# Reshaping a minibinder against a minimal CRISPR polymerase domain

The target is a minimal CRISPR polymerase domain-containing protein from Streptosporangiaceae, possibly just one domain of the full protein.

Target sequence: MAQLSHSAQVIYAYFDGDDVGPQLELRLLDNEIEEARTYSLSVSKALNRVREMLEAAGVSDVIACGGDDLIVSWPRGSISLKTINEIAADFHRLSGRTMSVGIGRSPREAAENLHRAKLMGKNQVVLPVEAAE

Its binding site takes in a loop and helix running from Trp74 to Asn85, a helix bearing Arg116 and Met120, and the stretch from Gln124 into the C-terminal tail. Strand residues Ile11 and Ile103 also belong to the site.

The binder is a helical miniprotein of 75 residues, with this starting sequence: MSEEAKKKLERFKQLVKDVENSEGEEKKKYLKEIKKLYYEVMKKAAEGGKDERELLKELNVVIASNEVIEHHFFN

Predicted starting complex, target first:
């Protein structure tokens, strides 16, 4: 409980749907307008579900919400990694897309870790870690 | 996943047990080893290591199932 009590009392997370835009684009390139419409609605519904689960789990602040991403913060200890994994699974179930998540002790660290998740193959949560000695 | 990666996963799981079964300076030693192993895997996964990318996901599963370890990582 008393770890880094002066600097690590708030956890930041950056949730981002994987390839959401490109998958809409593919449907449009194939002239599949109804499929594109259905897909777009499914992504919107999925992101709403993510926000609902985060709010129910104890999110203290929704910092930003885009069409396929969400930046939030919570008091340390409020939201478990298990819950984060369940949220990503629900997004996948509803939209068909996986989700990448960056976790950090600052907004910058969360954004950097999301970038790492994307570079490492997407569909994963990247945790804040200290450099090894 | 390769046999080398599987050995690292088993070592990680054993370190988690060692943390749970130790106290004081011994526990701090095991926690440092856990973070070191995790960081090494993460670095290699970022460099394009396919086995390490799979391994990292498995390490996260272990962390998600252990509140004590999760606390020492971030939460």
């Amino acid at each position: 409980m008393a770890q880094l009590s002066h600097s690590a009392q708030v956890i930041y997370a950056y949730f981002d749907g994987d390839d959401v835009g490109p998958q809409l684009e593919l449907r449009l390139l194939d002239n599949e307008i109804e499929e594109a419409r259905t897909y777009s609605l499914s992504v919107s519904k999925a992101l709403n579900r993510v926000r609902e689960m985060l709010e129910a789990a104890g999110v203290s602040d929704v910092i930003a919400c885009g069409g396929d991403d969400l930046i939030v913060s919570w008091p340390r200890g409020s939201i478990s990694l298990k819950t984060i994994n369940e949220i990503a699974a629900d997004f996948h179930r509803l939209s068909g897309r996986t989700m990448s998540v960056g976790i950090g002790r600052s907004p910058r660290e969360a954004a950097e870790n999301l970038h790492r998740a994307k570079l490492m193959g997407k569909n994963q949560v990247v945790l804040p870690v200290e450099a090894a000695e | 996943m390769s046999e080398e990666a599987k050995k690292k996963l088993e070592r990680f799981k054993q370190l988690v047990k060692d943390v749970e079964n130790s106290e004081g300076e011994e526990k701090k030693k095991y926690l440092k080893e856990i973070k070191k192993l995790y960081y090494e895997v993460m670095k290699k996964a970022a460099e394009g290591g396919k086995d390490e990318r799979e391994l990292l996901k498995e390490l996260n599963v272990v962390i998600a199932s252990n509140e004590v370890i999760e606390h020492h990582f971030f939460n």

Every structure and every effect on binding described here is a computer prediction, not a measurement. Each mutant is made from the current lead, the best design so far, and compared with it. The starting design is the first lead.

## 1. F74L

Q: The binder's Phe74, in its end loop, packs against the target's Ile103, Leu127 and Pro128, while its backbone hydrogen-bonds to Arg76. Is tighter or looser binding predicted after F74L?

A: Looser, so the swap is dropped. The mutant has no reliable pose from which to read contacts. Leucine is hydrophobic too, but it probably lacks the reach and flat face that let a ring fill this nonpolar site.

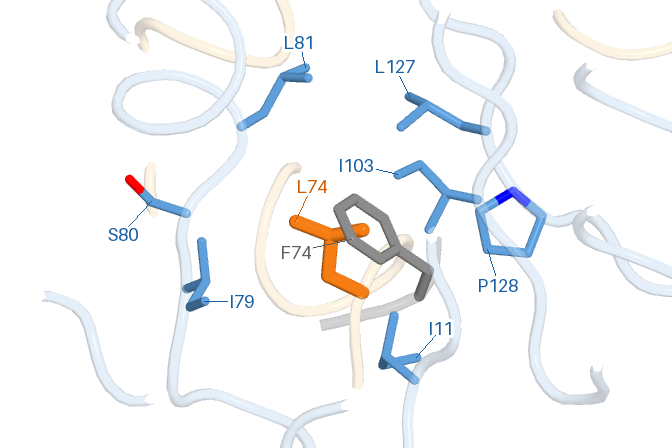
F74L near the target's Ile103, Leu127 and Pro128, with the old side chain gray, the new one orange and target residues blue. Here and below, any dashes link polar atoms that lie close in one sampled model; some don't hold up in repeat predictions, and the text doesn't count them.

## 2. M42N

Q: Met42, on the binder's second helix, rests against the target's Val129. Is predicted binding preserved, improved or reduced following M42N?

A: Greatly reduced, and Met42 stays. The binder can no longer be placed with confidence. A short, polar asparagine is likely a poor substitute for methionine beside valine, whose side chain offers no hydrogen-bond partner.

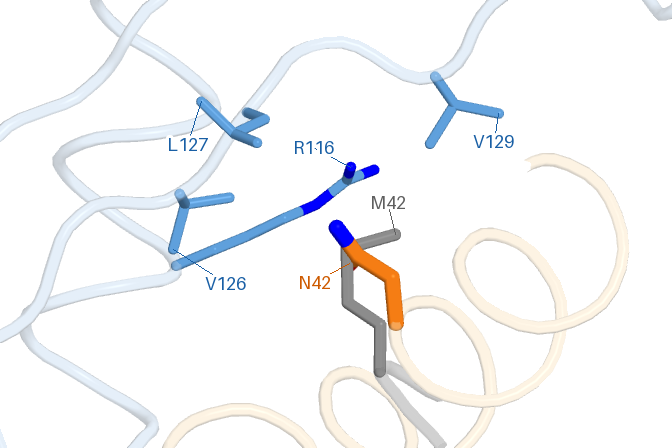
M42N with the target's Arg116, Val126, Leu127 and Val129.

## 3. N60H

Q: Asn60, on the binder's third helix, hydrogen-bonds to the backbone of the target's Val125. Does the N60H mutant outperform the current lead in computed binding?

A: No, it underperforms badly and is discarded. Its position on the target is uncertain. Histidine can form hydrogen bonds, but a strand backbone is a rigid partner, and the bulkier ring probably cannot reproduce the amide's distance and angle.

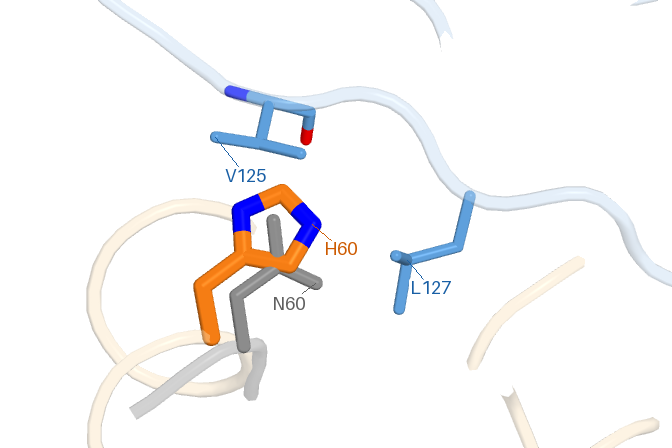
N60H beside the target's Val125 and Leu127.

## 4. A46H and A64V

Q: The binder's Ala46, on the second helix, grazes the target's Met120, and Ala64, on the third, packs against Leu81. Do A46H and A64V together affect modelled binding?

A: They seem to: it weakens sharply, and neither is kept. No dependable pose emerges. Histidine brings a polar ring close to Met120, while valine's branched side chain is less suited to a helix than alanine's. Either could be responsible, and this mutant cannot separate them.

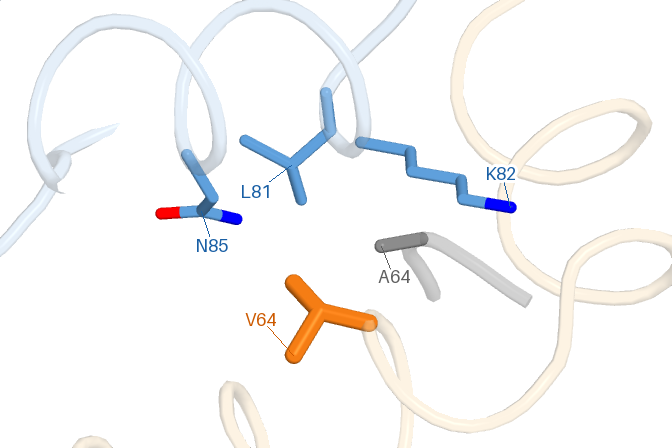
The A64V swap with the target's Leu81, Lys82 and Asn85.

## 5. F74Y

Q: The binder's Phe74 still lies against the target's Ile103, Leu127 and Pro128, with its backbone bonded to Arg76. Would F74Y be expected to disrupt binding?

A: No, it enhances predicted binding, and this mutant becomes the current lead. Tyr74 retains those contacts and also reaches the target's Ile11. No hydrogen bond appears for its hydroxyl, so fuller packing is the likelier explanation. Taken with the leucine result, this suggests a site that favors a long aromatic side chain.

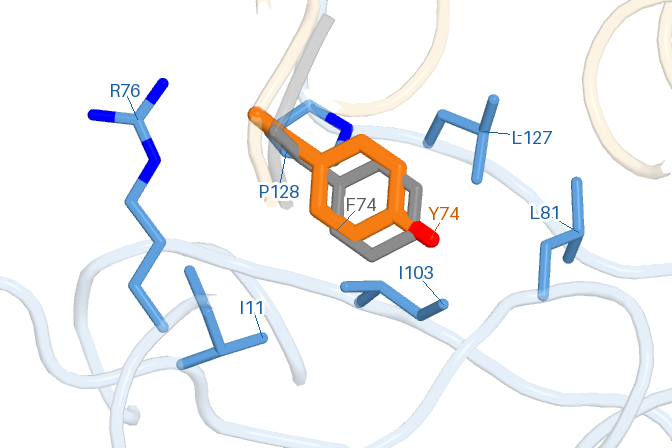
F74Y among the target's Ile11, Arg76, Leu81, Ile103, Leu127 and Pro128.

## 6. A46S

Q: In the current lead, the binder's Ala46 packs against the target's Met120. Should we predict tighter or looser binding after A46S?

A: Tighter, and the swap is carried forward. Ser46 only brushes the target's Arg116 and Met120. Elsewhere, the binder's Met42 gains contact with Val126, while its Arg53 loses hydrogen bonds to the backbone of Leu119 and Met120. These mixed changes do not clearly explain the gain.

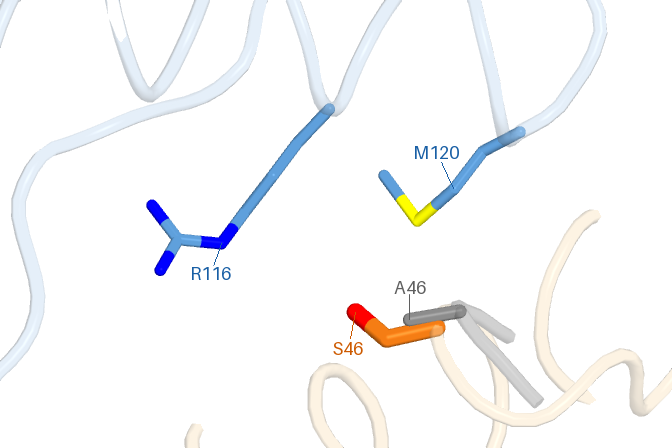
A46S facing the target's Arg116 and Met120.

## 7. N75E

Q: The binder's last residue, Asn75, hydrogen-bonds to the target's Trp74 and to the backbone of Gly77 and Ile79, and it packs against Gly77. Does N75E preserve, improve or reduce computed binding?

A: It reduces it, so Asn75 stays. Glu75 trades that network for a salt bridge with the target's Arg76. The binder's Tyr74 also loses its hold on Arg76 and Leu127, although small contacts appear around Met120 and Gln124. An exposed charge pair apparently cannot replace a short amide fitted into the loop.

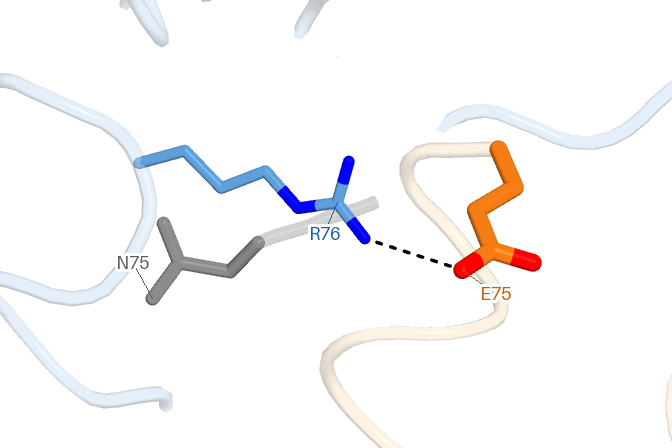
N75E and the target's Arg76, with the old binder laid onto the new pose.

## 8. L56P

Q: Leu56, within the binder's third helix, packs against the target's Met120. Is the L56P mutant predicted to outperform the current lead?

A: No, it falls far behind and is set aside. Pro56 still touches Met120, but contacts shift widely: the binder's Tyr38 gains a hydrogen bond to the backbone of Leu127, for example, while Asn75 loses its bond to Trp74. Proline lacks the backbone NH that a helix needs, so it probably distorts the helix that also presents Asn60.

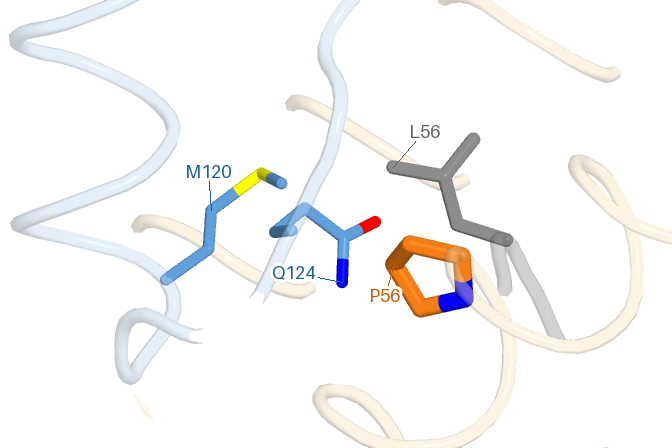
L56P next to the target's Met120 and Gln124.

## 9. E70D

Q: Glu70, on the binder's fourth helix, packs against the target's Ser80 and Leu81 and hydrogen-bonds to the Leu81 backbone. Tell me whether E70D affects predicted binding.

A: It seems to: binding weakens, and the lead is unchanged. Asp70 keeps those contacts and adds a bond to the backbone of Lys82. However, despite some new packing elsewhere, the binder's His71 and Tyr74 both lose their backbone bonds to the target's Arg76. The shorter side chain may pull this end of the binder out of position.

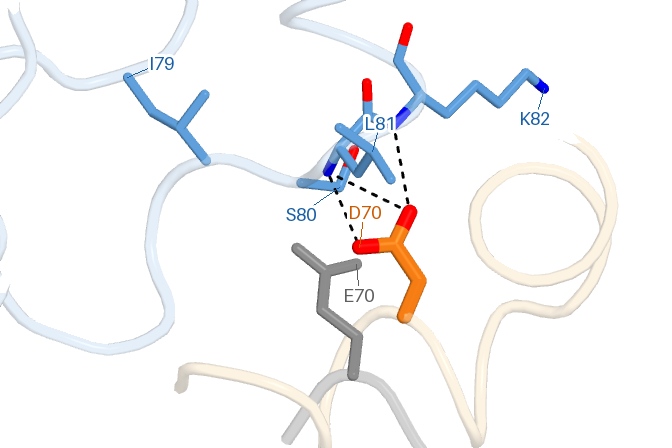
E70D with the target's Ile79, Ser80, Leu81 and Lys82.

## 10. A64M

Q: The binder's Ala64 sits against the target's Leu81. Would A64M disrupt modelled binding?

A: Yes, it is weakened, and the swap is dropped. Met64 reaches Leu81, Lys82 and Asn85, but the neighboring binder residue Ile63 comes away from Leu81. The new side chain may displace useful packing while laying a nonpolar group against partly polar surroundings. Touching more residues need not mean fitting better.

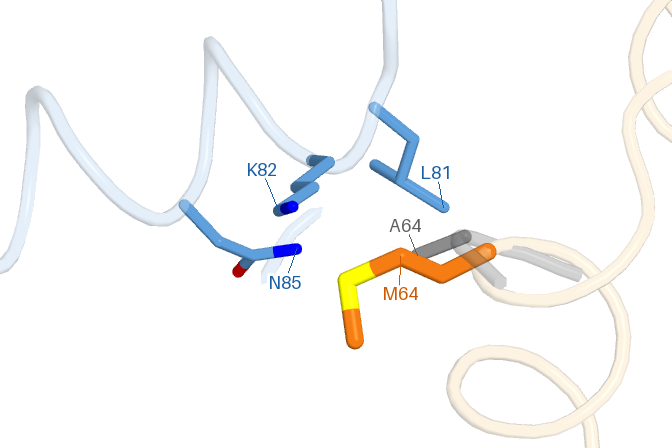
A64M alongside the target's Leu81, Lys82 and Asn85.

## 11. S46L

Q: The binder's Ser46 makes only glancing contact with the target's Arg116 and Met120. Is binding expected to be tighter or looser after S46L?

A: Tighter, making this the current lead. Leu46 packs against both residues, and the binder's Arg53 regains its hydrogen bond to the Leu119 backbone. Leucine plausibly fills space beside the methionine and the hydrocarbon stem of the arginine. Since serine also improved on alanine, though, hydrophobicity cannot be the whole story here.

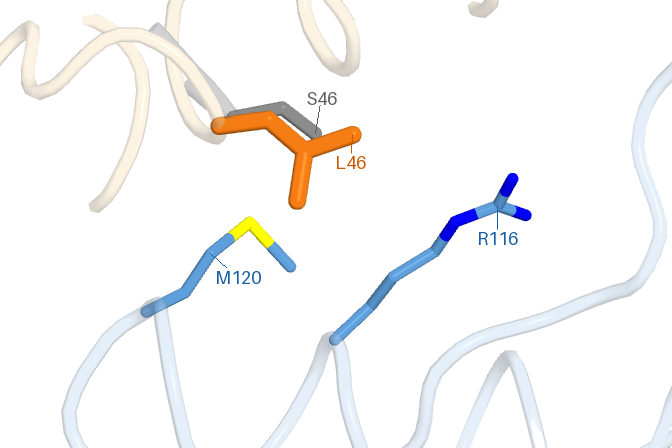
S46L facing the target's Arg116 and Met120.

## 12. K32V and N75Q

Q: Lys32, on the binder's second helix, has no lasting target contact, while Asn75 bonds to the target's Trp74, Gly77 and Ile79. Is predicted binding preserved, improved or reduced following K32V with N75Q?

A: Reduced, and both swaps are discarded. Val32 likewise stays clear of the target. Gln75 leaves the loop and merely skims the target's His6, Arg105 and Glu130. As with glutamate, the longer side chain seems not to fit where asparagine does, although a contribution from K32V cannot be excluded.

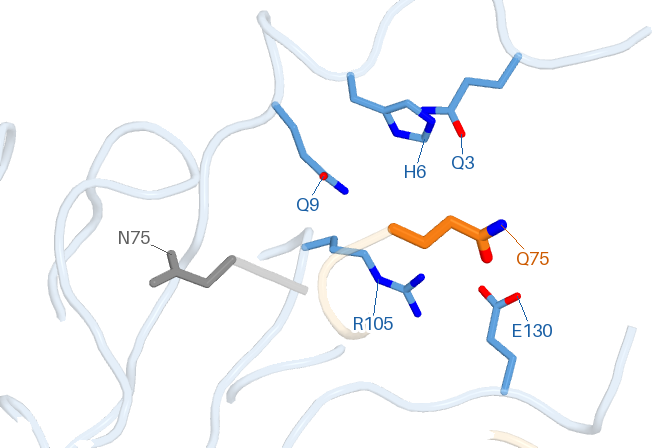
N75Q with the target's Gln3, His6, Gln9, Arg105 and Glu130, the old binder being laid onto the new pose.

## 13. Y38R

Q: Tyr38, on the binder's second helix, packs against the target's Val129. Does Y38R outperform the current lead in modelled binding?

A: No, it does far worse, so Tyr38 stays. Arg38 hydrogen-bonds to the backbone of Leu127 and Pro128 but gives up the Val129 packing. The binder's Tyr74 gains a bond to the Leu81 backbone, and Asn75 loses its bond to Trp74. The new polar contacts probably fail to compensate for removing a ring from a hydrophobic patch.

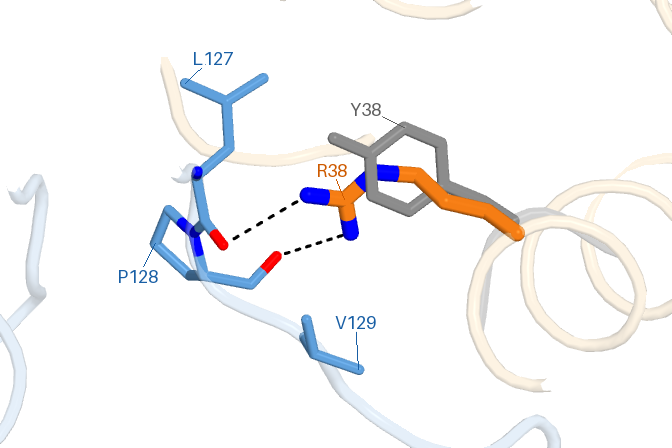
Y38R near the target's Leu127, Pro128 and Val129.

## 14. Y39K

Q: Next along the same helix, the binder's Tyr39 lies against the target's Val129, Glu130 and Ala131. Does Y39K affect computed binding?

A: It doesn't appear to, and the lead keeps tyrosine. Lys39 still packs against Val129 and Glu130, losing only Ala131. Its long hydrocarbon stem can probably stand in for the ring along the target's tail, and no salt bridge to Glu130 appears.

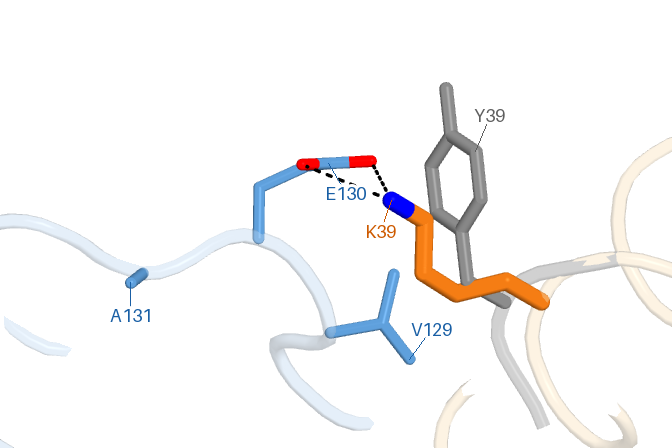
Y39K along the target's Val129, Glu130 and Ala131.

## 15. V68E and H72Y

Q: Neither Val68 nor His72, both on the binder's fourth helix, has a steady contact with the target. Would V68E with H72Y disrupt predicted binding?

A: No, the pair enhances it, and both swaps enter the current lead. Neither new side chain settles against the target. Elsewhere, the binder's Lys35 gains packing with Val129 and Ala64 with Lys82, while Tyr39 loses packing with Val129, Ile63 with Leu127 and Asn75 with Gly77. The contacts leave the gain unexplained. An effect on the helix itself is possible, but neither swap can be credited alone.

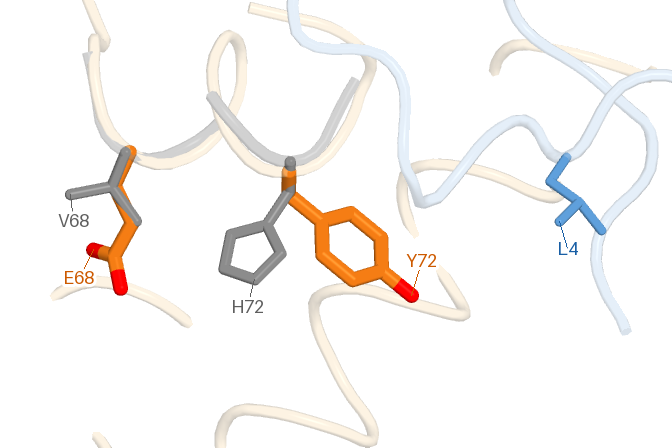
V68E and H72Y, shown with the target's Leu4.

## 16. A64E

Q: The binder's Ala64 now packs against the target's Leu81 and Lys82. Is tighter or looser binding predicted after A64E?

A: Neither, really, so alanine stays. Glu64 keeps that packing and hydrogen-bonds to the target's Asn85. Some packing is gained elsewhere, but the binder's Tyr74 and Asn75 lose contacts, and its Lys35 approaches the target's like-charged Arg105. The gains and losses may cancel. Glutamate's polar tip could explain why it is tolerated better than methionine.

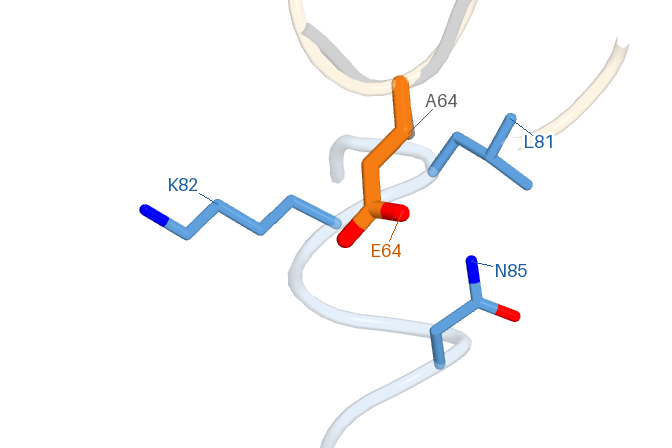
A64E beside the target's Leu81, Lys82 and Asn85.

## The final design

The best design overall is mutant 15, which differs from the start by A46L, V68E, H72Y and F74Y. It is predicted to bind far better than the starting design, with a confidently modelled interface.

Final sequence: MSEEAKKKLERFKQLVKDVENSEGEEKKKYLKEIKKLYYEVMKKALEGGKDERELLKELNVVIASNEEIEHYFYN

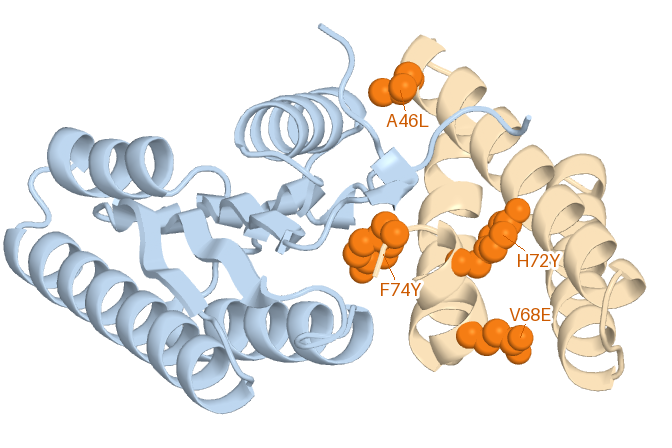
The whole final complex, with the target pale blue, the binder pale orange and the side chains that differ from the start as orange spheres.

## What this target wants from a binder

The predictions favor nonpolar packing in three areas. Binder position 74 needs an aromatic ring, with tyrosine the best tried, against the target's Ile11, Ile103, Leu127 and Pro128. The binder's Tyr38 and Met42 cover Val129, where charged or short polar replacements fare very poorly. Its Leu46 and Leu56 meet Met120, with Leu46 also reaching Arg116.

They also favor polar side chains of just the right length: Asn60 for the target's Val125 backbone, Glu70 for the Leu81 backbone, and Asn75 for Trp74, Gly77 and Ile79. Binder position 39 accepts lysine, and position 64 takes alanine or glutamate better than methionine. Glu68 and Tyr72 are favored as a pair, without steady target contact.

The predictions argue against proline in the third helix, against resizing the polar anchors, and against adding a hydrogen bond or salt bridge at the expense of contacts that already fit.